The starting design is a helical minibinder of 78 residues, and it has no well-defined position on its target, a 4Fe-4S ferredoxin-type domain-containing protein from Bacteroidaceae. All structures and outcomes described here are computed predictions, not laboratory measurements.

Target sequence: MEKKEILDNQKSDPRPVGRWIIYIDKCTGCGECVDVCSLGLLYIENEKVKMKEERYCSECEDCARACAFRAITFR

Starting binder sequence: PLAELRRRAADILLAGVRNNPNISEEKRRRRIRNVKRARDTPEGYRMMRVIAYKLRDAGDIDTFDRATALIDRIEALQ

Each variant is built on the baseline, meaning the best design so far, and is compared with it. Substitutions are always in the binder. Because they come in groups, the part played by any one of them can only be inferred.

## Variant 1

Lys54Arg + Ile61His is predicted to leave the binder holding the target more tightly. A defined binding pose appears, in which Arg54, on binder helix 3, lightly touches target Glu32, Val36 and Ala66. His61, on binder helix 4, makes no consistent contact. Arginine's longer reach may suit the acidic Glu32, although such faint contacts hardly explain the gain. Both substitutions enter the baseline.

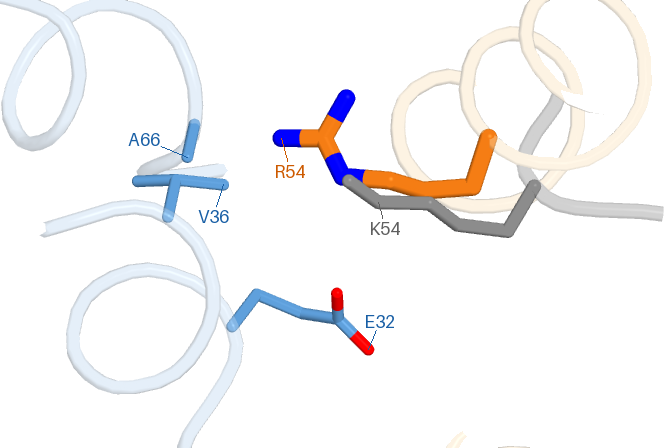
Lys54Arg beside target Glu32, Val36 and Ala66, with the old side chain gray, the new one orange and target residues blue. Dashes in these pictures mark polar contacts in a single prediction; the text goes by what most predictions agree on, which may be fewer bonds.

## Variant 2

Applied to the baseline, Arg29Ala + Thr41Met + Val50Ile is predicted to disfavor binding. Of the replaced residues, only Val50 on helix 3 has steady contacts, resting against target Glu32, Ala66 and Ala68. Binder Arg29 lies on helix 2 and Thr41 in a loop. The variant has no reliable pose to show which change is responsible, and it is dropped.

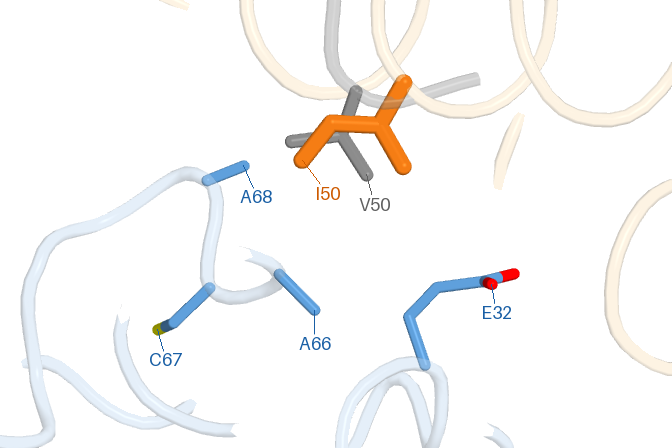
Val50Ile with target Glu32, Ala66, Cys67 and Ala68.

## Variant 3

After Met47Ile + Val50Gly, predicted affinity for the target is sharply reduced. In the baseline, binder Met47 lies against target Cys30, Ala68 and Phe69, one helical turn from binder Val50. The variant no longer docks in a defined way. Isoleucine has less reach than methionine, and glycine removes a side chain while loosening the helix, so the pair plausibly erodes the nonpolar face of helix 3. The baseline stands.

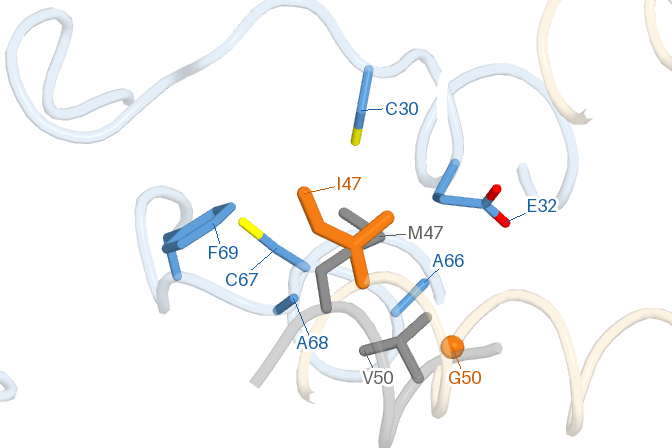
Met47Ile and Val50Gly with target Cys30, Glu32 and Ala66 through Phe69.

## Variant 4

Relative to the baseline, Lys27His + Arg46Val + Val50Leu greatly weakens the modelled association. All three sites touch the target beforehand: binder Lys27 meets target Asp35, while binder Arg46 and Val50 both meet target Ala68. No dependable pose remains. Lost charge near the aspartate, shorter reach at position 46 or altered branching at position 50 could each contribute. None is kept.

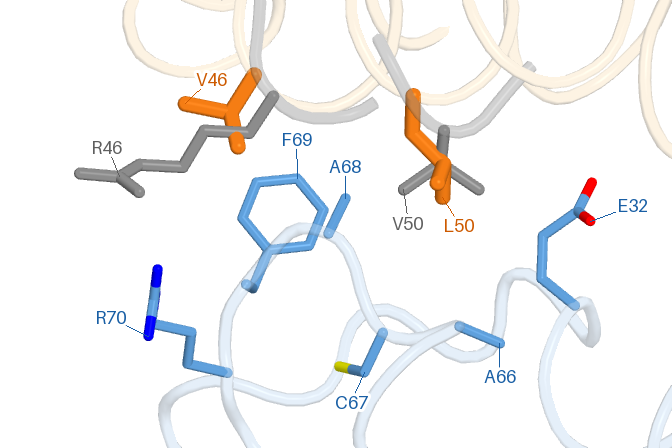
Val50Leu and Arg46Val with target Glu32 and Ala66 through Arg70.

## Variant 5

Val50Ile + Arg54Met is expected to leave the binder attached far less tightly. Isoleucine enlarges the side chain facing target Ala66 and Ala68, methionine removes a positive charge near target Glu32, and the binder's placement becomes uncertain. The lost charge is a reasonable suspect, though it is not tested alone. The baseline is unchanged.

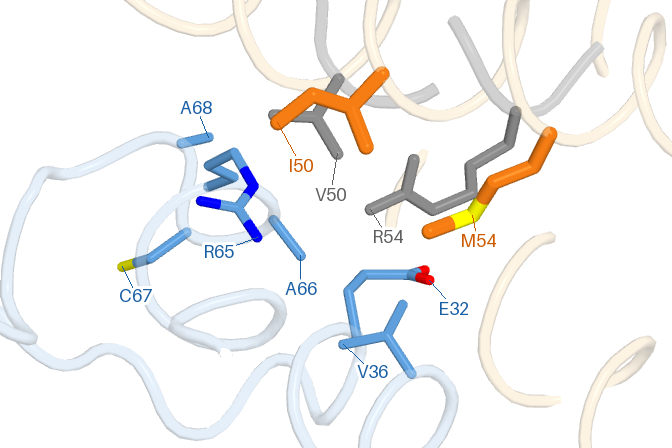
Val50Ile and Arg54Met with target Glu32, Val36 and Arg65 through Ala68.

## Variant 6

Introduced into the baseline, Thr41Met + Met48His + Val50Ile favors binding in the prediction. Binder Met41 reaches target Phe69, where threonine made no stable contact, and a flexible nonpolar chain is a natural partner for an aromatic ring. Binder Ile50 keeps valine's partners, position 48 stays off the interface, and binder Arg31 stops packing against target Glu32.

All three substitutions are carried forward. Two also occur in variant 2, so the opposite outcomes trace to Arg29Ala there, Met48His here, or both, although neither site contacts the target steadily.

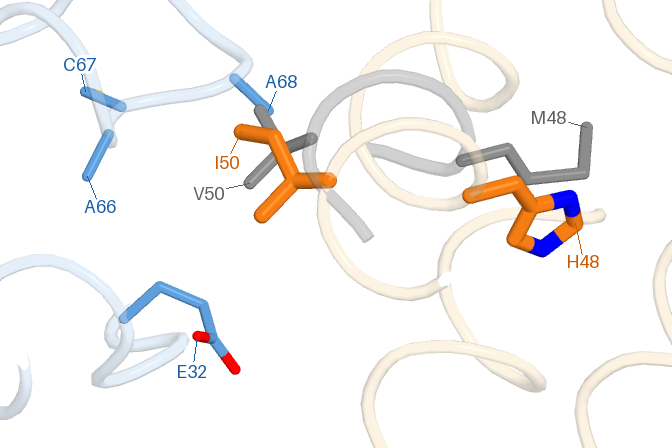
Val50Ile and Met48His with target Glu32, Ala66, Cys67 and Ala68.

## Variant 7

With Asn34Trp + Glu43Ile, computed affinity is reduced. Asn34, on binder helix 2, hydrogen-bonds to the backbone of target Cys30. Tryptophan gives up that bond and spreads across target Thr28, Cys30 and Phe69. In the binder loop, Ile43 rests on target Phe69, which glutamate only grazed. The added packing apparently fails to repay the lost hydrogen bond, and the variant is set aside.

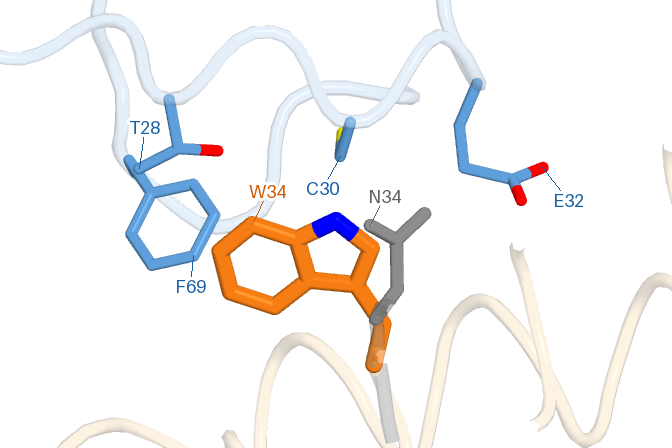
Asn34Trp with target Thr28, Cys30, Glu32 and Phe69.

## Variant 8

Compared with the baseline, Lys27Gln + Glu43Leu leaves the predicted association about the same. Binder Leu43 makes fuller contact with target Phe69, while binder Gln27 only brushes target Asp35. Elsewhere, binder Asn34 gains a hydrogen bond to target Glu32, and binder Arg30 loses both its salt bridge to that residue and its hydrogen bond to the target Cys30 backbone. Gains and losses may cancel. The baseline is retained.

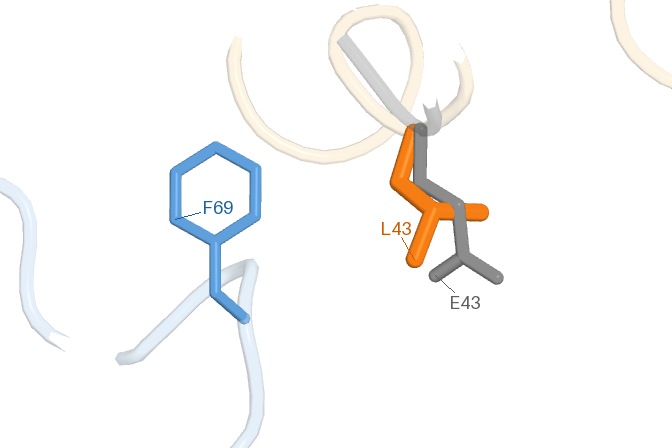
Glu43Leu with target Phe69.

## Variant 9

Arg31His + Ile71Thr is predicted to make the binder hold the target much more tightly. On binder helix 2, Arg31 forms salt bridges with target Glu32 and Asp35, whereas histidine scarcely reaches Glu32. Position 71, on binder helix 4, has no lasting contact before or after.

These local changes do not explain the gain, but others may. Binder Arg33 and Arg46 acquire hydrogen bonds to the backbone of target Thr28 and Cys67, respectively, and binder Glu43 pairs with target Arg70, while binder Ile50 leaves target Ala66. This suggests that the binder settles into a better overall fit. Both substitutions join the baseline.

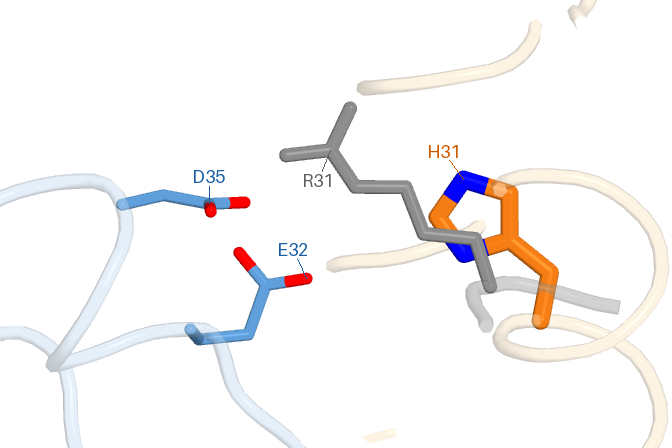
Arg31His with target Glu32 and Asp35.

## Variant 10

Applied to the baseline, Arg30Asn + Asn34Phe + Arg46Asn strongly disfavors modelled binding. All three original residues hydrogen-bond to the target backbone, the first two at Cys30 and the third at Cys67 and Ala68. Binder Arg30 also forms salt bridges with target Glu32 and Asp35. Asparagine lacks arginine's length and charge, and the phenylalanine ring cannot replace an amide's hydrogen bond, which probably explains why no clear pose survives. The variant is discarded.

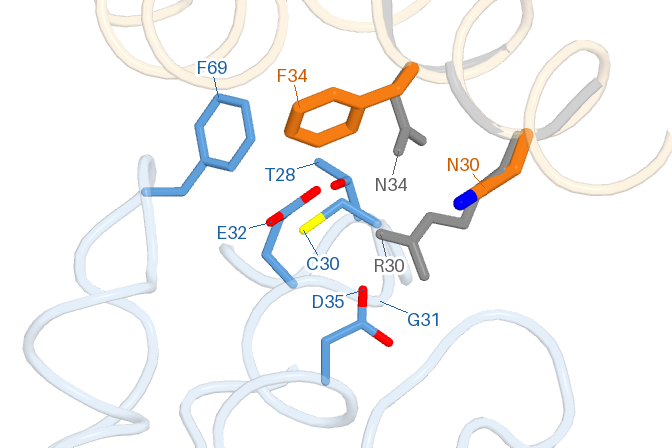
Arg30Asn and Asn34Phe, laid onto the earlier design's pose, with target Thr28, Cys30, Gly31, Glu32, Asp35 and Phe69.

## Variant 11

Following Leu14Ile + Glu43Met, predicted affinity is improved. Binder Met43 keeps the contact with target Phe69 and replaces glutamate's salt bridge to target Arg70 with packing. Methionine may suit this spot because it can lie along both an aromatic ring and the aliphatic part of arginine. Position 14, on binder helix 1, makes no steady contact, though an indirect contribution is possible. Both changes are adopted.

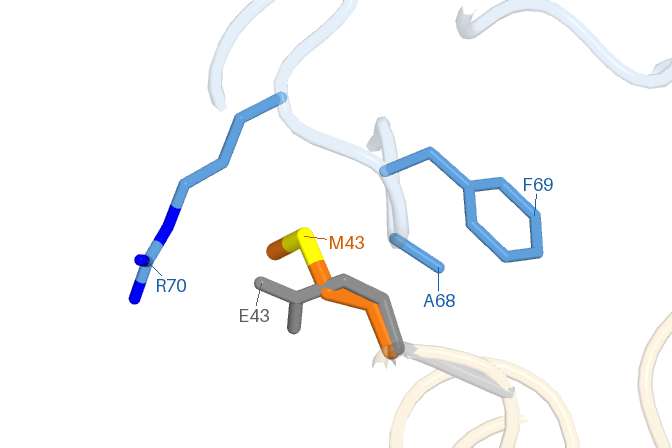
Glu43Met, with the old binder laid onto the new pose, beside target Ala68, Phe69 and Arg70.

## Variant 12

Relative to the baseline, Asn34Met + Met43Ala severely weakens the computed association. The binder loses its defined placement. Methionine at position 34 cannot donate asparagine's hydrogen bond to target Cys30, and alanine is probably too short to cover target Phe69 and Arg70. Either loss could matter, and neither substitution is retained.

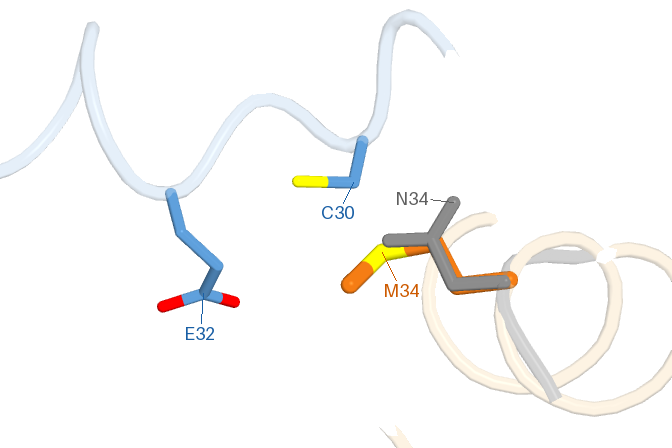
Asn34Met, laid onto the earlier design's pose, with target Cys30 and Glu32.

## Variant 13

Ser24Pro + Met43Asp is expected to leave the binder less tightly bound. Binder Asp43 still touches target Phe69 but loses methionine's packing against target Arg70 and, despite its charge, forms no salt bridge there. It may simply be too short. Binder Arg46 also loses its bond to the target Cys67 backbone, while binder loop position 24 remains off the interface. The baseline stands.

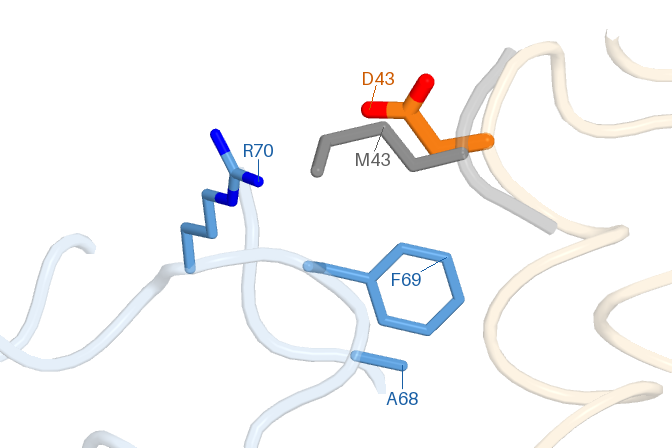
Met43Asp with target Ala68, Phe69 and Arg70.

## Variant 14

Made in the baseline, Arg46Lys + Arg54Ala is predicted to disfavor binding strongly. Beforehand, binder Arg46 bonds to the backbone of target Cys67 and Ala68, and binder Arg54 forms a salt bridge with target Glu32. Afterward, no reliable pose is found. Alanine cannot make the salt bridge, and lysine is less suited than arginine to spanning neighboring carbonyls, so helix 3 may lose both anchors. The pair is dropped.

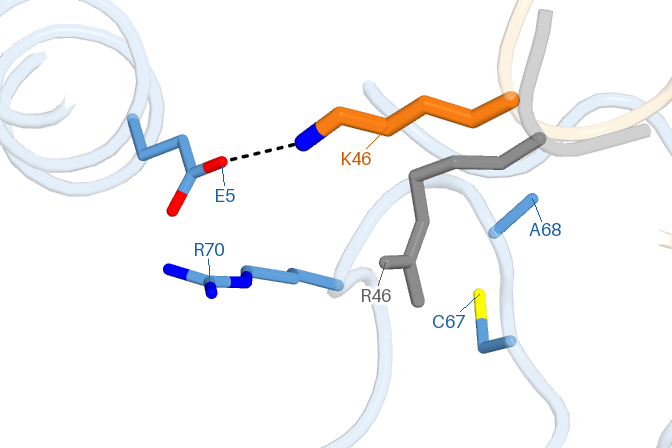
Arg46Lys with target Glu5, Cys67, Ala68 and Arg70.

## Variant 15

After Ile23Leu + Arg46Lys, modelled affinity is greatly reduced. The pose again becomes uncertain. Binder Ile23 is a loop residue without a regular target partner, so suspicion falls mainly on Arg46Lys. Lysine preserves the charge, which suggests that the backbone of target Cys67 and Ala68 needs arginine's broad array of hydrogen-bond donors. Neither change is kept.

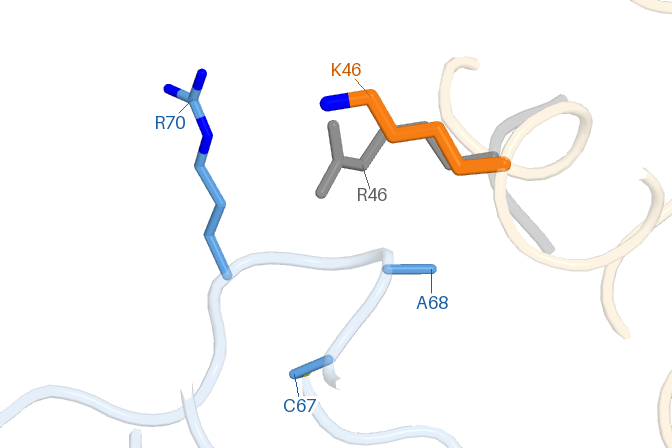
Arg46Lys with target Cys67, Ala68 and Arg70.

## Variant 16

Against the baseline, Arg46Glu + Ile50Val sharply weakens the predicted association. Binder Arg46 sits close to the like-charged target Arg70, and glutamate turns that encounter into a salt bridge. However, the hydrogen bonds to target Cys67 and Ala68 disappear, binder position 50 loses target Ala68, and binder Met43 loses target Arg70. Backbone bonding and packing appear to outweigh charge matching here. The baseline is unchanged.

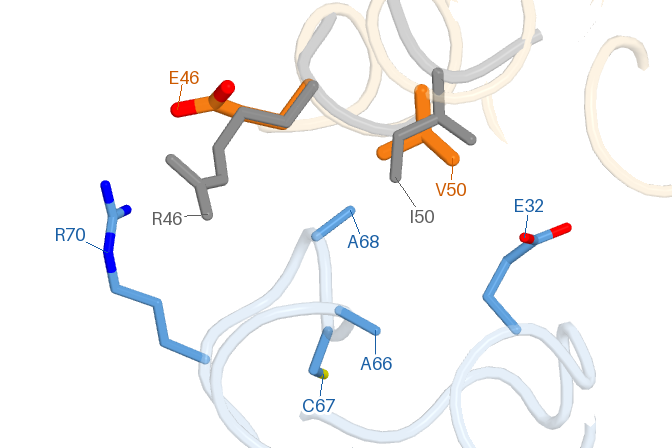
Arg46Glu and Ile50Val with target Glu32, Ala66, Cys67, Ala68 and Arg70.

## Variant 17

Lys27Tyr + Ile50His is predicted to leave the binder far less tightly bound. Tyrosine cannot reproduce lysine's salt bridge with target Asp35, and histidine puts a polar ring where isoleucine fits against target Glu32 and Ala68. Either could account for the absence of a settled pose. The variant is not carried forward.

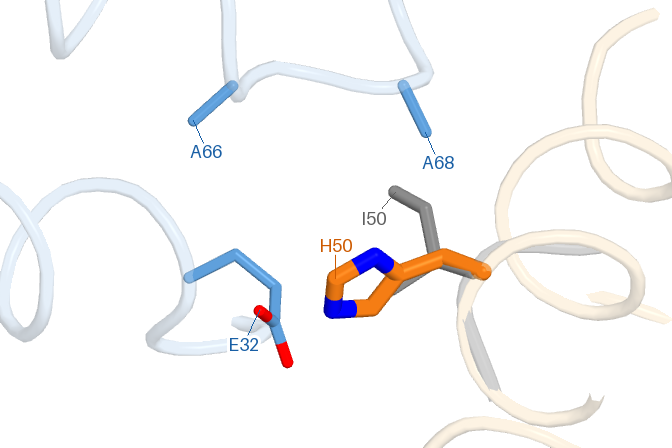
Ile50His, laid onto the earlier design's pose, with target Glu32, Ala66 and Ala68.

## Variant 18

Applied to the baseline, His31Asn + Asn34Tyr heavily disfavors computed binding. Binder His31 only skims target Glu32, whereas binder Asn34 bonds to the target Cys30 backbone. The variant cannot be placed with confidence. Exchanging the small amide for a bulky ring is the likelier cause, in keeping with earlier results at position 34. The baseline is retained.

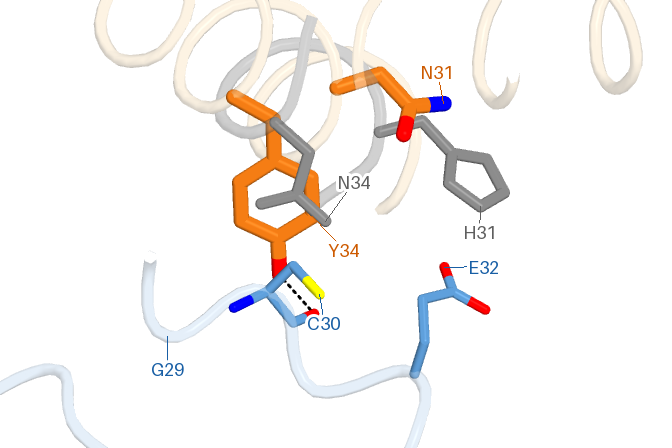
Asn34Tyr and His31Asn with target Gly29, Cys30 and Glu32.

## Variant 19

With Asn34Glu + Ile50Asn, expected affinity falls steeply. No defined pose remains. Glutamate cannot donate the hydrogen bond to target Cys30 and brings negative charge toward an already acidic surface, while asparagine offers less nonpolar surface to target Ala68. Both effects may contribute, and the variant is discarded.

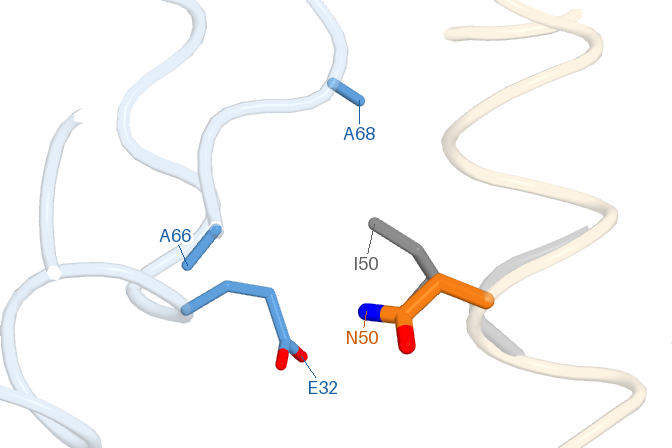
Ile50Asn, laid onto the earlier design's pose, with target Glu32, Ala66 and Ala68.

## Final design and target preferences

The best design overall is variant 11, which carries Leu14Ile + Arg31His + Thr41Met + Glu43Met + Met48His + Val50Ile + Lys54Arg + Ile61His + Ile71Thr. It is predicted to bind far better than the starting design, with a confidently modelled interface.

Final binder sequence: PLAELRRRAADILIAGVRNNPNISEEKRRRHIRNVKRARDMPMGYRMHRIIAYRLRDAGDHDTFDRATALTDRIEALQ

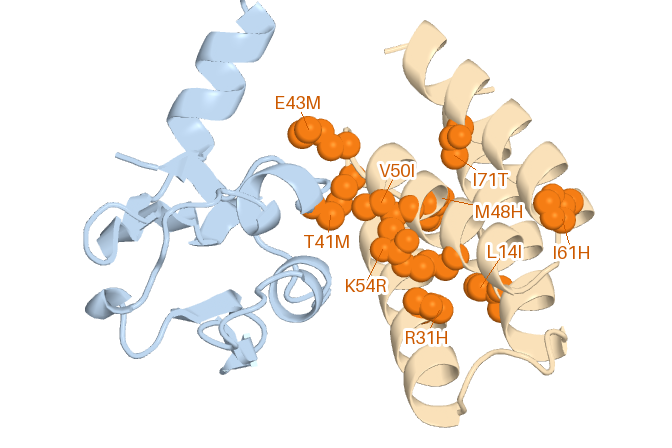
The final complex, with the target pale blue, the binder pale orange and side chains that differ from the start as orange spheres.

The predictions favor positive side chains facing the target's acidic residues. Binder Lys27 pairs with target Asp35, binder Arg30 with target Glu32 and Asp35, binder Arg33 and Arg37 with target Glu47, and binder Arg54 with target Glu32. Not every salt bridge needs preserving, since those at binder positions 31 and 43 are given up in improved variants.

They also favor hydrogen-bond donors that reach the target backbone: binder Arg30 and Asn34 at target Cys30, binder Arg37 at target Thr28, and binder Arg46 at target Cys67 and Ala68. Nonpolar packing completes the interface, with flexible binder methionines 41, 43 and 47 around target Phe69 and the compact, branched binder Ile50 against target Glu32 and Ala68.

Although no substitution is tested alone, the predictions argue most consistently against replacing binder Asn34 or Arg46, even when the replacement adds packing, conserves charge or gains a salt bridge. They also suggest avoiding short side chains at binder position 43, uncharged ones at position 54, and glycine, leucine or polar residues at position 50.